A tryptophan on one of the target's helices lies at the centre of this binding site, with arginines, histidines and acidic residues around it. The target is known simply as Secreted protein, and the sequence shown may be one domain of it. The binder is a 75-residue minibinder.

Target sequence: MQTASALARPAHAQRTVDLEAEMAYWRQAHANGRLGRHGFSDYASLLKMGYDVYLAYPRATEAQLYRVLQESYHHLAPSLAVPWDEARWLVRHAWHHLQQSGRSH

Starting binder: NSLFDVNLSAFQAEGLYFAHIVARQEGIDFDRVFEKAAKDPKRLLRLADRIASYLEKGDLERAREVARELFRIAQ

A model of the two together, with the target as the first chain:
């Protein structure tokens, strides 16, 4: 309900993050045909990387998080099945979803 | 990076991700689509909202049709 509290989001966002709930959401989204053509384990690996980046930099802007994500992806790219052009869009969606989930719908 | 020149709600981000996977399935370069569509951000965001709205209803076929409308704007 409160959008004005976004200013306190670094600490509160970390406190409200439920990664198990996020992964359950993404598993259901995959089952419902809302993710791409890869297996869920491929998306789960990518999503976990994206959430690790998000949680490591609670004060970063989305653009700053994106630069960190791109560097992390480069280090892991040989083992990642989801190509960067899809991965960056999915992770951006995941970050927004996480922020929304940390507040009441 | 033009990706961040358009502010997205969570709802819109869902719509655009879905559009990306449709584009990939149809052999369309979504980066080029987004680059061209971002020249009219209001229209881009309205289409993203429509895609996400159909997704929330579970109507994937209608969501794909709106994604294809977005692709045509970029052509």
């Amino acid at each position: 309900m409160q959008t004005a509290s976004a200013l306190a989001r670094p600490a509160h966002a970390q406190r409200t993050v439920d990664l198990e709930a996020e992964m359950a959401y993404w598993r259901q989204a995959h089952a419902n045909g809302r993710l791409g053509r890869h297996g869920f384990s491929d998306y789960a690996s990518l999503l976990k990387m994206g959430y690790d980046v998000y949680l490591a930099y609670p004060r970063a802007t989305e653009a700053q998080l994106y630069r960190v994500l791109q560097e992390s992806y480069h280090h892991l790219a040989p083992s990642l099945a989801v190509p960067w052009d899809e991965a960056r869009w999915l992770v951006r969606h995941a970050w927004h979803h996480l922020q929304q989930s940390g507040r009441s719908h | 990076n033009s990706l961040f020149d358009v502010n997205l709600s969570a709802f819109q981000a869902e719509g655009l991700y879905f559009a990306h996977i449709v584009a990939r399935q149809e052999g369309i370069d979504f980066d080029r689509v987004f680059e061209k569509a971002a020249k009219d951000p209001k229209r881009l965001l309205r289409l993203a909202d429509r895609i996400a709205s159909y997704l929330e209803k579970g109507d994937l076929e209608r969501a794909r049709e709106v994604a294809r409308e977005l692709f045509r704007i970029a052509q």

All structures and outcomes described here are computed, and none is measured.

In the starting model, binder helix 1 runs across target W89, reaching from H96 and Q100 at one end to the L35 and P83 loops at the other. F30 and F34 of binder helix 2 also touch the tryptophan, while L3 and F4 in the binder's N-terminal loop lie against target Y66.

## Variant 1: F34I

F34I, in binder helix 2, is predicted to diminish binding. The phenylalanine rests against target W89, whereas the isoleucine variant cannot be placed reliably on the target. A branched aliphatic side chain may be a poor substitute for a flat ring beside the indole. The starting design is kept.

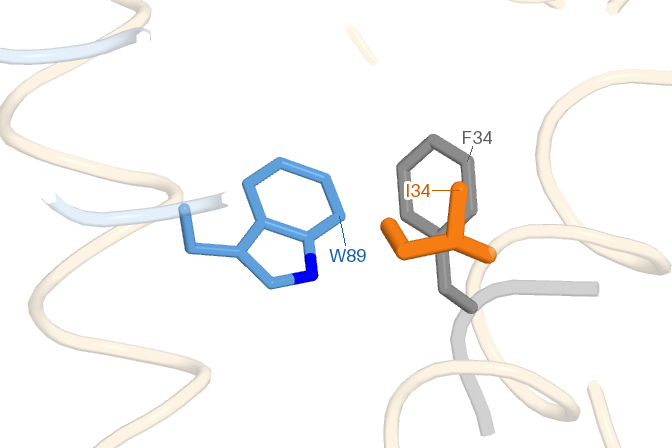
Binder mutation F34I beside target W89, with the old side chain in gray, the new one in orange and the target in blue. Dashes in these pictures mark polar contacts in a single prediction; the text goes by what most predictions agree on, which may be fewer bonds.

## Variant 2: L3A and Y17L

Together, L3A in the N-terminal loop and Y17L in helix 1 are expected to reduce affinity. Binder L3 originally touches target Y66 and W89. Binder Y17 lies among target L35, E86, W89 and L90, and hydrogen-bonds to E86 and the G36 backbone. Both mutations remove nonpolar surface, and Y17L also removes a hydroxyl, but the model yields no dependable complex and either could be responsible.

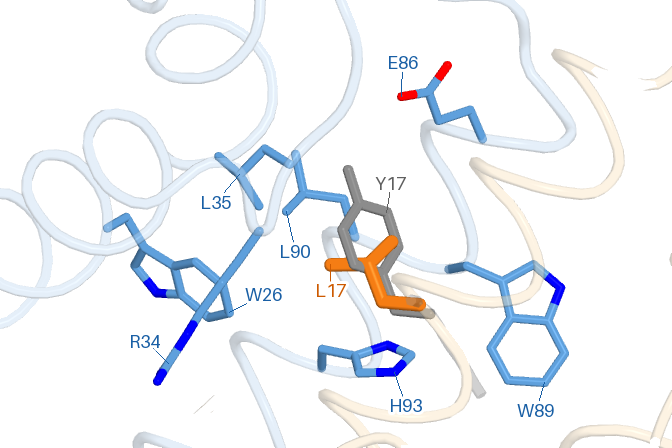
Binder Y17L among target residues including L35, E86, W89 and L90.

## Variant 3: A13M and L55Y

The combination of A13M in helix 1 and L55Y in helix 3 is predicted to boost binding greatly. Alanine reaches only target H93 and H96, while the long, flexible methionine also covers W89 and R92. Binder Y55 settles against target R34, where leucine had no lasting contact.

Elsewhere, binder Y17 gains a hydrogen bond to the target L35 backbone and binder D31 gains one to W89, although binder L3 and L8 lose some packing. The added buried surface plausibly explains the gain, but the two mutations cannot be credited separately. Both are carried forward.

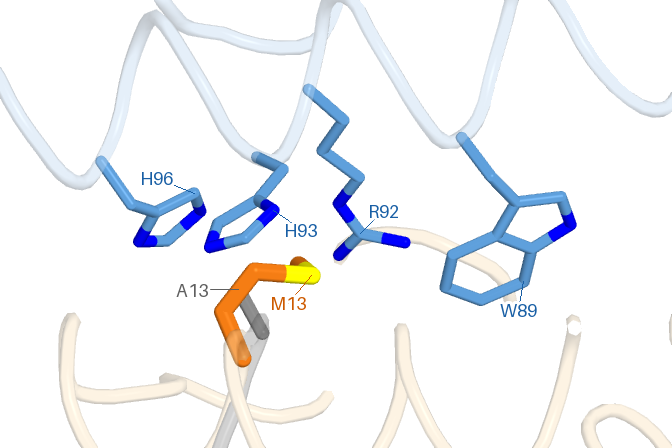
Binder A13M with target W89, R92, H93 and H96.

## Variant 4: L8F

Relative to the new best design so far, the loop mutation L8F is expected to reduce affinity sharply. Leucine and phenylalanine make the same backbone hydrogen bond to target H96, so the contacts do not explain the loss. The binder keeps L8.

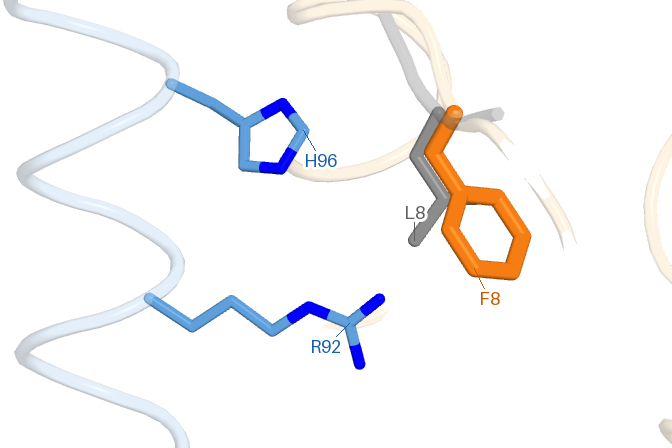
Binder L8F near target R92 and H96.

## Variant 5: H20M

H20M, in helix 1, is expected to enhance affinity. Both side chains lie against target E86 and W89. With the partners unchanged, a reasonable inference is that flexible, nonpolar methionine fits the indole and the glutamate's methylene groups better than a polar imidazole does. M20 joins the best design so far.

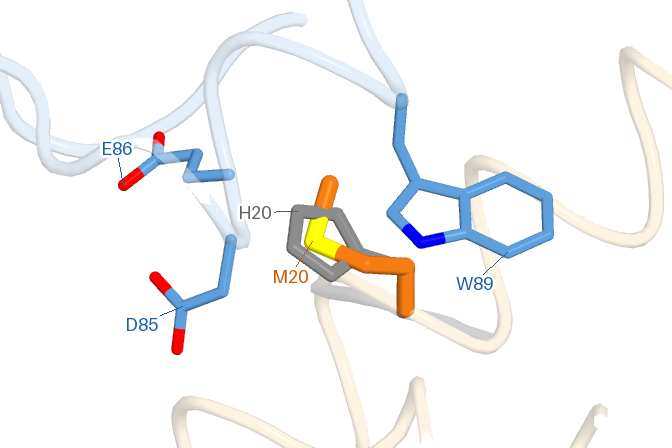
Binder H20M with target D85, E86 and W89.

## Variant 6: M20V and R24H

Pairing M20V with R24H in helix 1 is predicted to diminish binding substantially. Valine still touches target E86 and W89, though it has less reach than methionine. Binder R24 forms salt bridges with target D85 and E86, whereas the shorter, mostly neutral histidine only rests on P83. The hydrogen bonds from binder Y17 and D31 also disappear. Lost charge pairing is a likely contributor, but valine may share the cost.

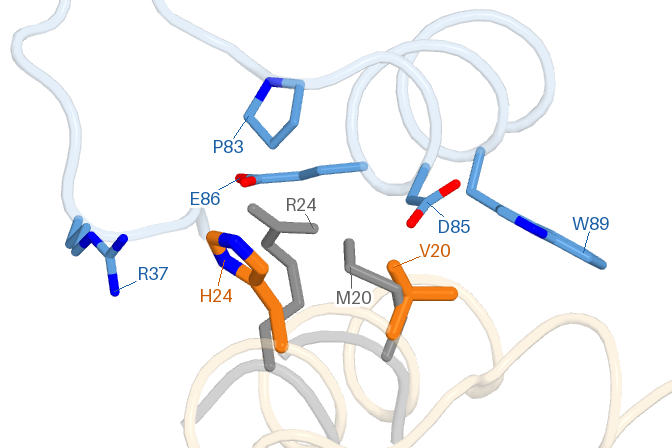
Binder M20V and R24H near target P83, D85, E86 and W89.

## Variant 7: F34Y

F34Y, in helix 2, is predicted to leave binding about the same. Either ring sits against target W89, and the added hydroxyl finds no target partner, which suggests that the ring is the useful part. The best design so far is unchanged.

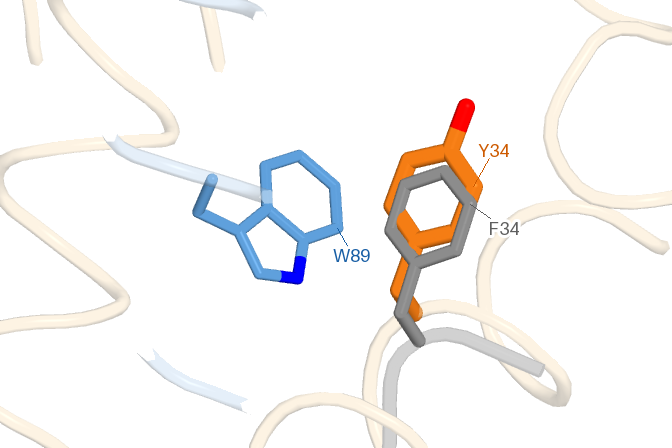
Binder F34Y next to target W89.

## Variant 8: A10L and E14T

With A10L and E14T, both in helix 1, the variant is expected to have much reduced affinity. Leucine adds target H97 to alanine's contacts with H96 and Q100, and threonine hydrogen-bonds to target H93, which glutamate only grazed. Binder Y17, however, loses its bond to the target L35 backbone. The new local contacts may come at the expense of how the rest of the helix sits.

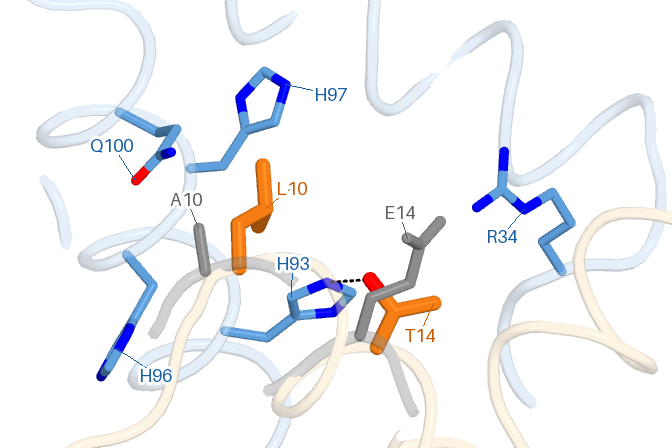
Binder A10L and E14T with target H93, H96, H97 and Q100.

## Variant 9: L3F and M20G

L3F in the loop, combined with M20G in helix 1, is predicted to diminish binding markedly. Phenylalanine extends the packing at position 3 from target Y66 to R88, W89 and R92. Glycine gives up methionine's contacts with target E86 and W89, and it also tends to destabilize helices. That loss could outweigh the broader loop contact, although the larger ring may itself be unfavorable.

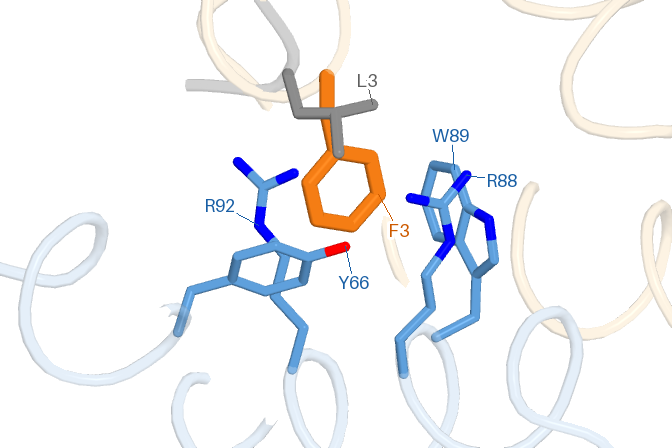
Binder L3F among target Y66, R88, W89 and R92.

## Variant 10: M13E and Y17L

Two helix 1 mutations, M13E and Y17L, are together expected to reduce affinity greatly. In the best design so far, binder M13 and Y17 both cover target W89 and H93, and Y17 also holds the L35 loop. No reliable binding mode emerges for the variant. Adding a charge while removing a ring probably disrupts the middle of the interface.

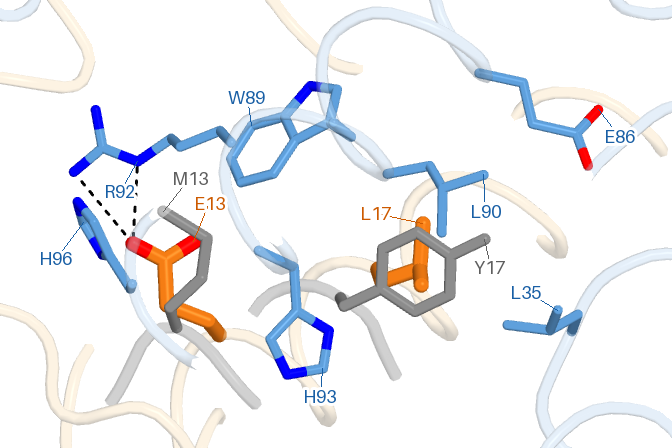
Binder M13E and Y17L with target residues including L35, W89, R92 and H93.

## Variant 11: M13E and F30Y

M13E, this time with F30Y in helix 2, is again predicted to diminish binding strongly. Glutamate forms a salt bridge with target R92 and stays against H93 and H96, but lacks methionine's contact with W89. Binder Y30 touches W89 as phenylalanine did. The salt bridge seems not to repay the loss of nonpolar cover, though a penalty from the new hydroxyl cannot be excluded.

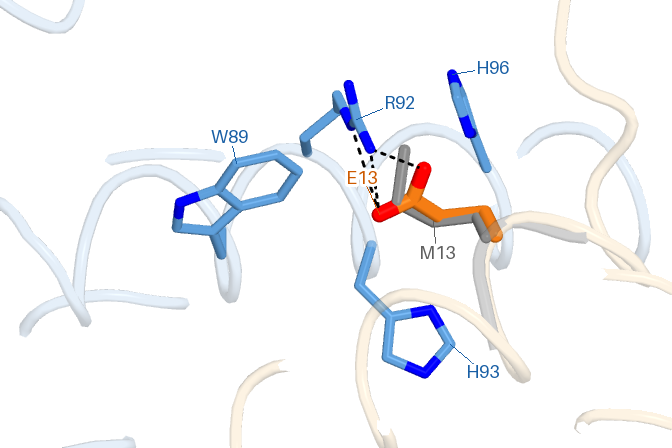
Binder M13E beside target W89, R92, H93 and H96.

## Variant 12: L16V and F34Y

L16V in helix 1, together with F34Y in helix 2, is predicted to boost binding. Binder L16 only brushes target W89, whereas valine packs against it. Y34 preserves the ring contact, and binder L3 regains its own contact with W89. Because F34Y alone made little difference to the same design, the gain probably comes from valine, either by itself or in concert with the tyrosine. Both mutations are carried forward.

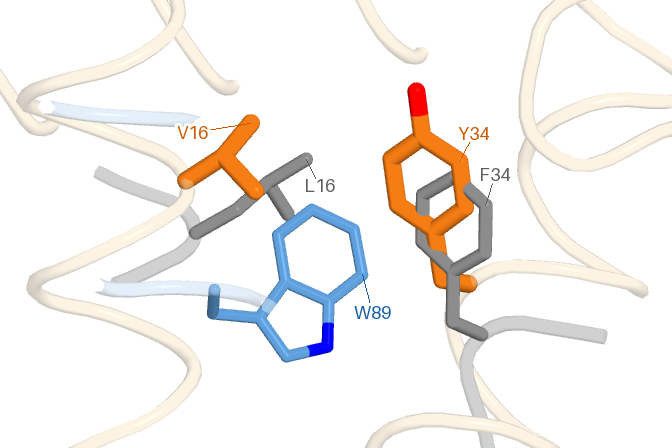
Binder L16V and F34Y around target W89.

## Variant 13: F4L and Y55S

Introducing F4L in the loop and Y55S in helix 3 is expected to reduce affinity. Leucine meets the same target residues as phenylalanine (E62, A63, Y66 and R92), although neighboring binder L3 leaves Y66. Serine loses the tyrosine's contact with target R34. Aromatic rings pack well against arginine, so this is a plausible cause, as is the smaller side chain at position 4.

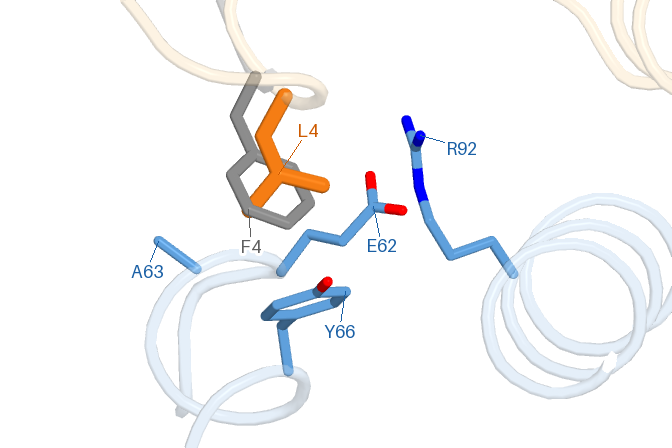
Binder F4L with target E62, A63, Y66 and R92.

## Variant 14: A10L

On its own, A10L in helix 1 is predicted to diminish binding. Leucine once more reaches target H97 as well as H96 and Q100, while binder E14 loses contact with target H93. Taken with variant 8, this suggests that a small residue lets this end of the helix sit more comfortably on the target. Alanine stays.

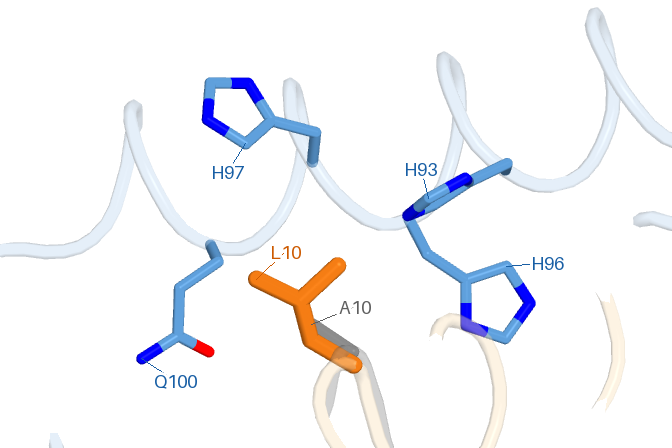
Binder A10L near target H93, H96, H97 and Q100.

## Variant 15: F30I

The helix 2 mutation F30I is expected to reduce affinity considerably. Phenylalanine lies against target W89, which isoleucine scarcely reaches. Binder D31 also loses its hydrogen bond to W89, binder Y17 its bond to the L35 backbone, and binder L3 its contact with Y66. The ring thus appears both to cover the tryptophan and to help position other contacts.

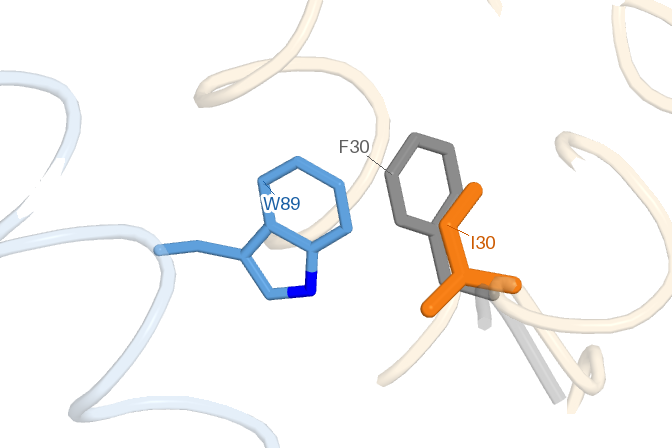
Binder F30I beside target W89.

## Variant 16: L3Y and M13Q

L3Y in the loop and M13Q in helix 1 are jointly predicted to diminish binding by a wide margin. Tyrosine keeps leucine's contacts and adds packing on target R88 and a hydrogen bond to its backbone. Glutamine hydrogen-bonds to target R92 but, like glutamate, leaves W89. Binder L8 and Y17 lose their hydrogen bonds too. The parallel with variant 11 points to a need for nonpolar bulk at position 13, although neither variant isolates it.

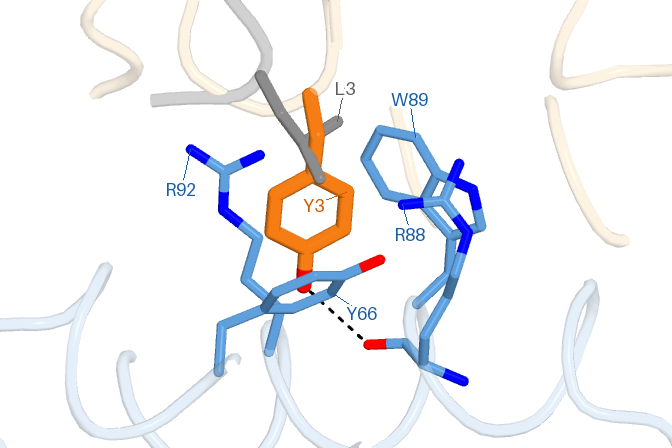
Binder L3Y among target Y66, R88, W89 and R92.

## Variant 17: M20H and Y34F

Restoring two starting residues, through M20H in helix 1 and Y34F in helix 2, is expected to reduce affinity. Histidine retains target E86 and W89 as partners and phenylalanine retains W89, while binder A10 loses target H96. Variants 5 and 7 make the return of the polar histidine the likelier cause.

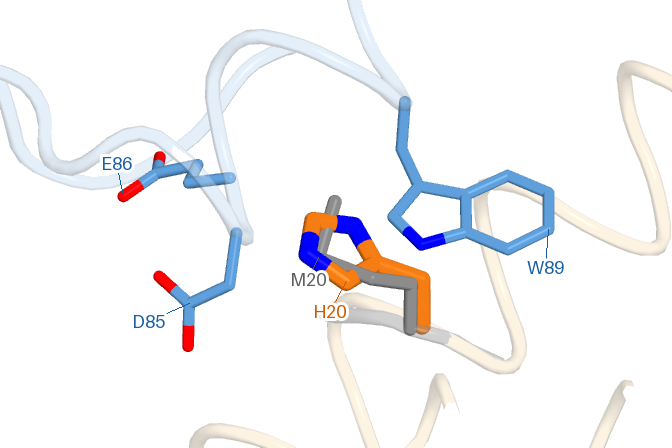
Binder M20H with target D85, E86 and W89.

## Variant 18: L8A and Y34R

L8A in the loop, paired with Y34R in helix 2, is predicted to diminish binding severely. Position 8 loses its backbone hydrogen bond to target H96 and now only skims that residue. The new binder arginine still contacts target W89, but the hydrogen bonds from binder D31 and Y17 are gone. A shifted loop, or a flexible charged chain in place of a ring, could account for the result.

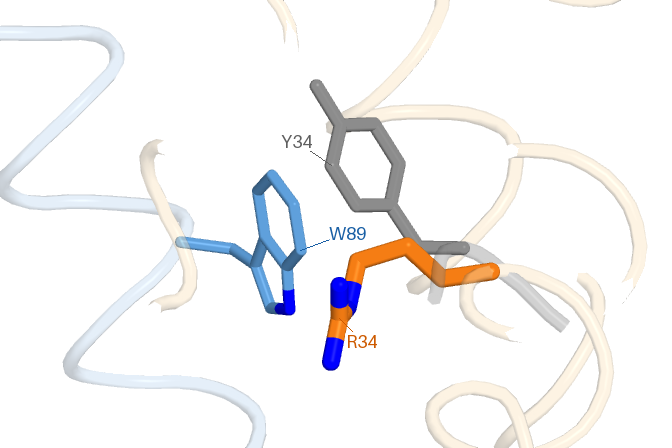
Binder Y34R next to target W89.

## Variant 19: F4Y and Y17L

F4Y in the loop and Y17L in helix 1 are together expected to reduce affinity sharply. Binder F4 had been nestled among target E62, A63, Y66 and R92, and Y17 had linked target L35 with W89, L90 and H93. The variant has no trustworthy modelled position on the target. Every variant containing Y17L behaves this way, which implicates the loss of that tyrosine, though it is never mutated alone.

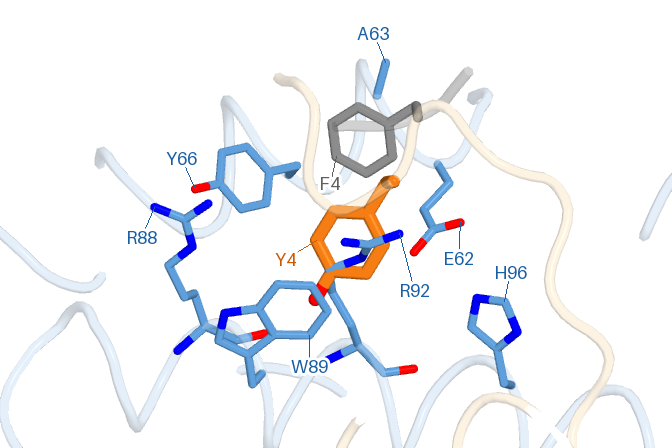
Binder F4Y, laid onto the earlier design's pose, near target residues including E62, A63, Y66 and R92.

## The resulting design

The best design overall is variant 12, which carries A13M, L16V, H20M, F34Y and L55Y. Its interface is modelled with confidence, and its mutations are together predicted to boost binding greatly over the start.

Final binder: NSLFDVNLSAFQMEGVYFAMIVARQEGIDFDRVYEKAAKDPKRLLRLADRIASYYEKGDLERAREVARELFRIAQ

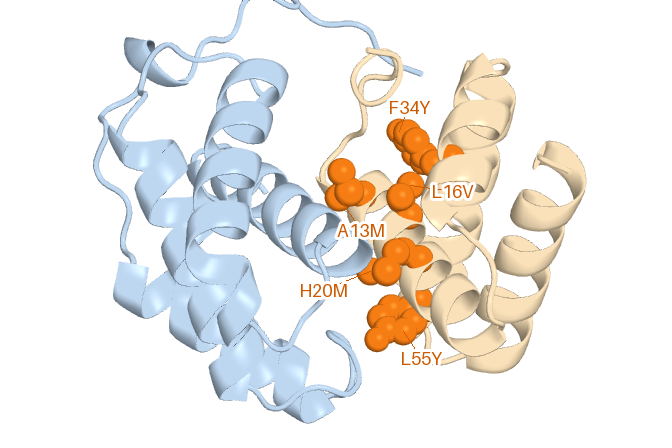
The whole final complex, with the target in pale blue, the binder in pale orange and the side chains that differ from the start as orange spheres.

The predictions favor a binder that surrounds target W89 with well-fitted, largely nonpolar side chains. Helix 1 supplies methionines at 13 and 20, valine at 16 and a tyrosine at 17 that also hydrogen-bonds to the target's L35 loop. Helix 2 supplies aromatic rings, with phenylalanine at 30 and tyrosine or phenylalanine at 34.

At the rim, the favored design matches charges, pairing binder R24 with target D85 and E86, and binder D31 with target R88. It sets binder Y55 against target R34, keeps alanine at 10, and retains L3, F4 and L8 in the loop. Several of these preferences rest on paired mutations and are correspondingly less certain.

The predictions disfavor polar replacements for the methionines, loss of the rings at binder positions 17, 30 and 34, and extra bulk at 8 or 10. Added peripheral contacts do not rescue predicted binding in variants that give up packing on target W89 from binder position 13 or 20.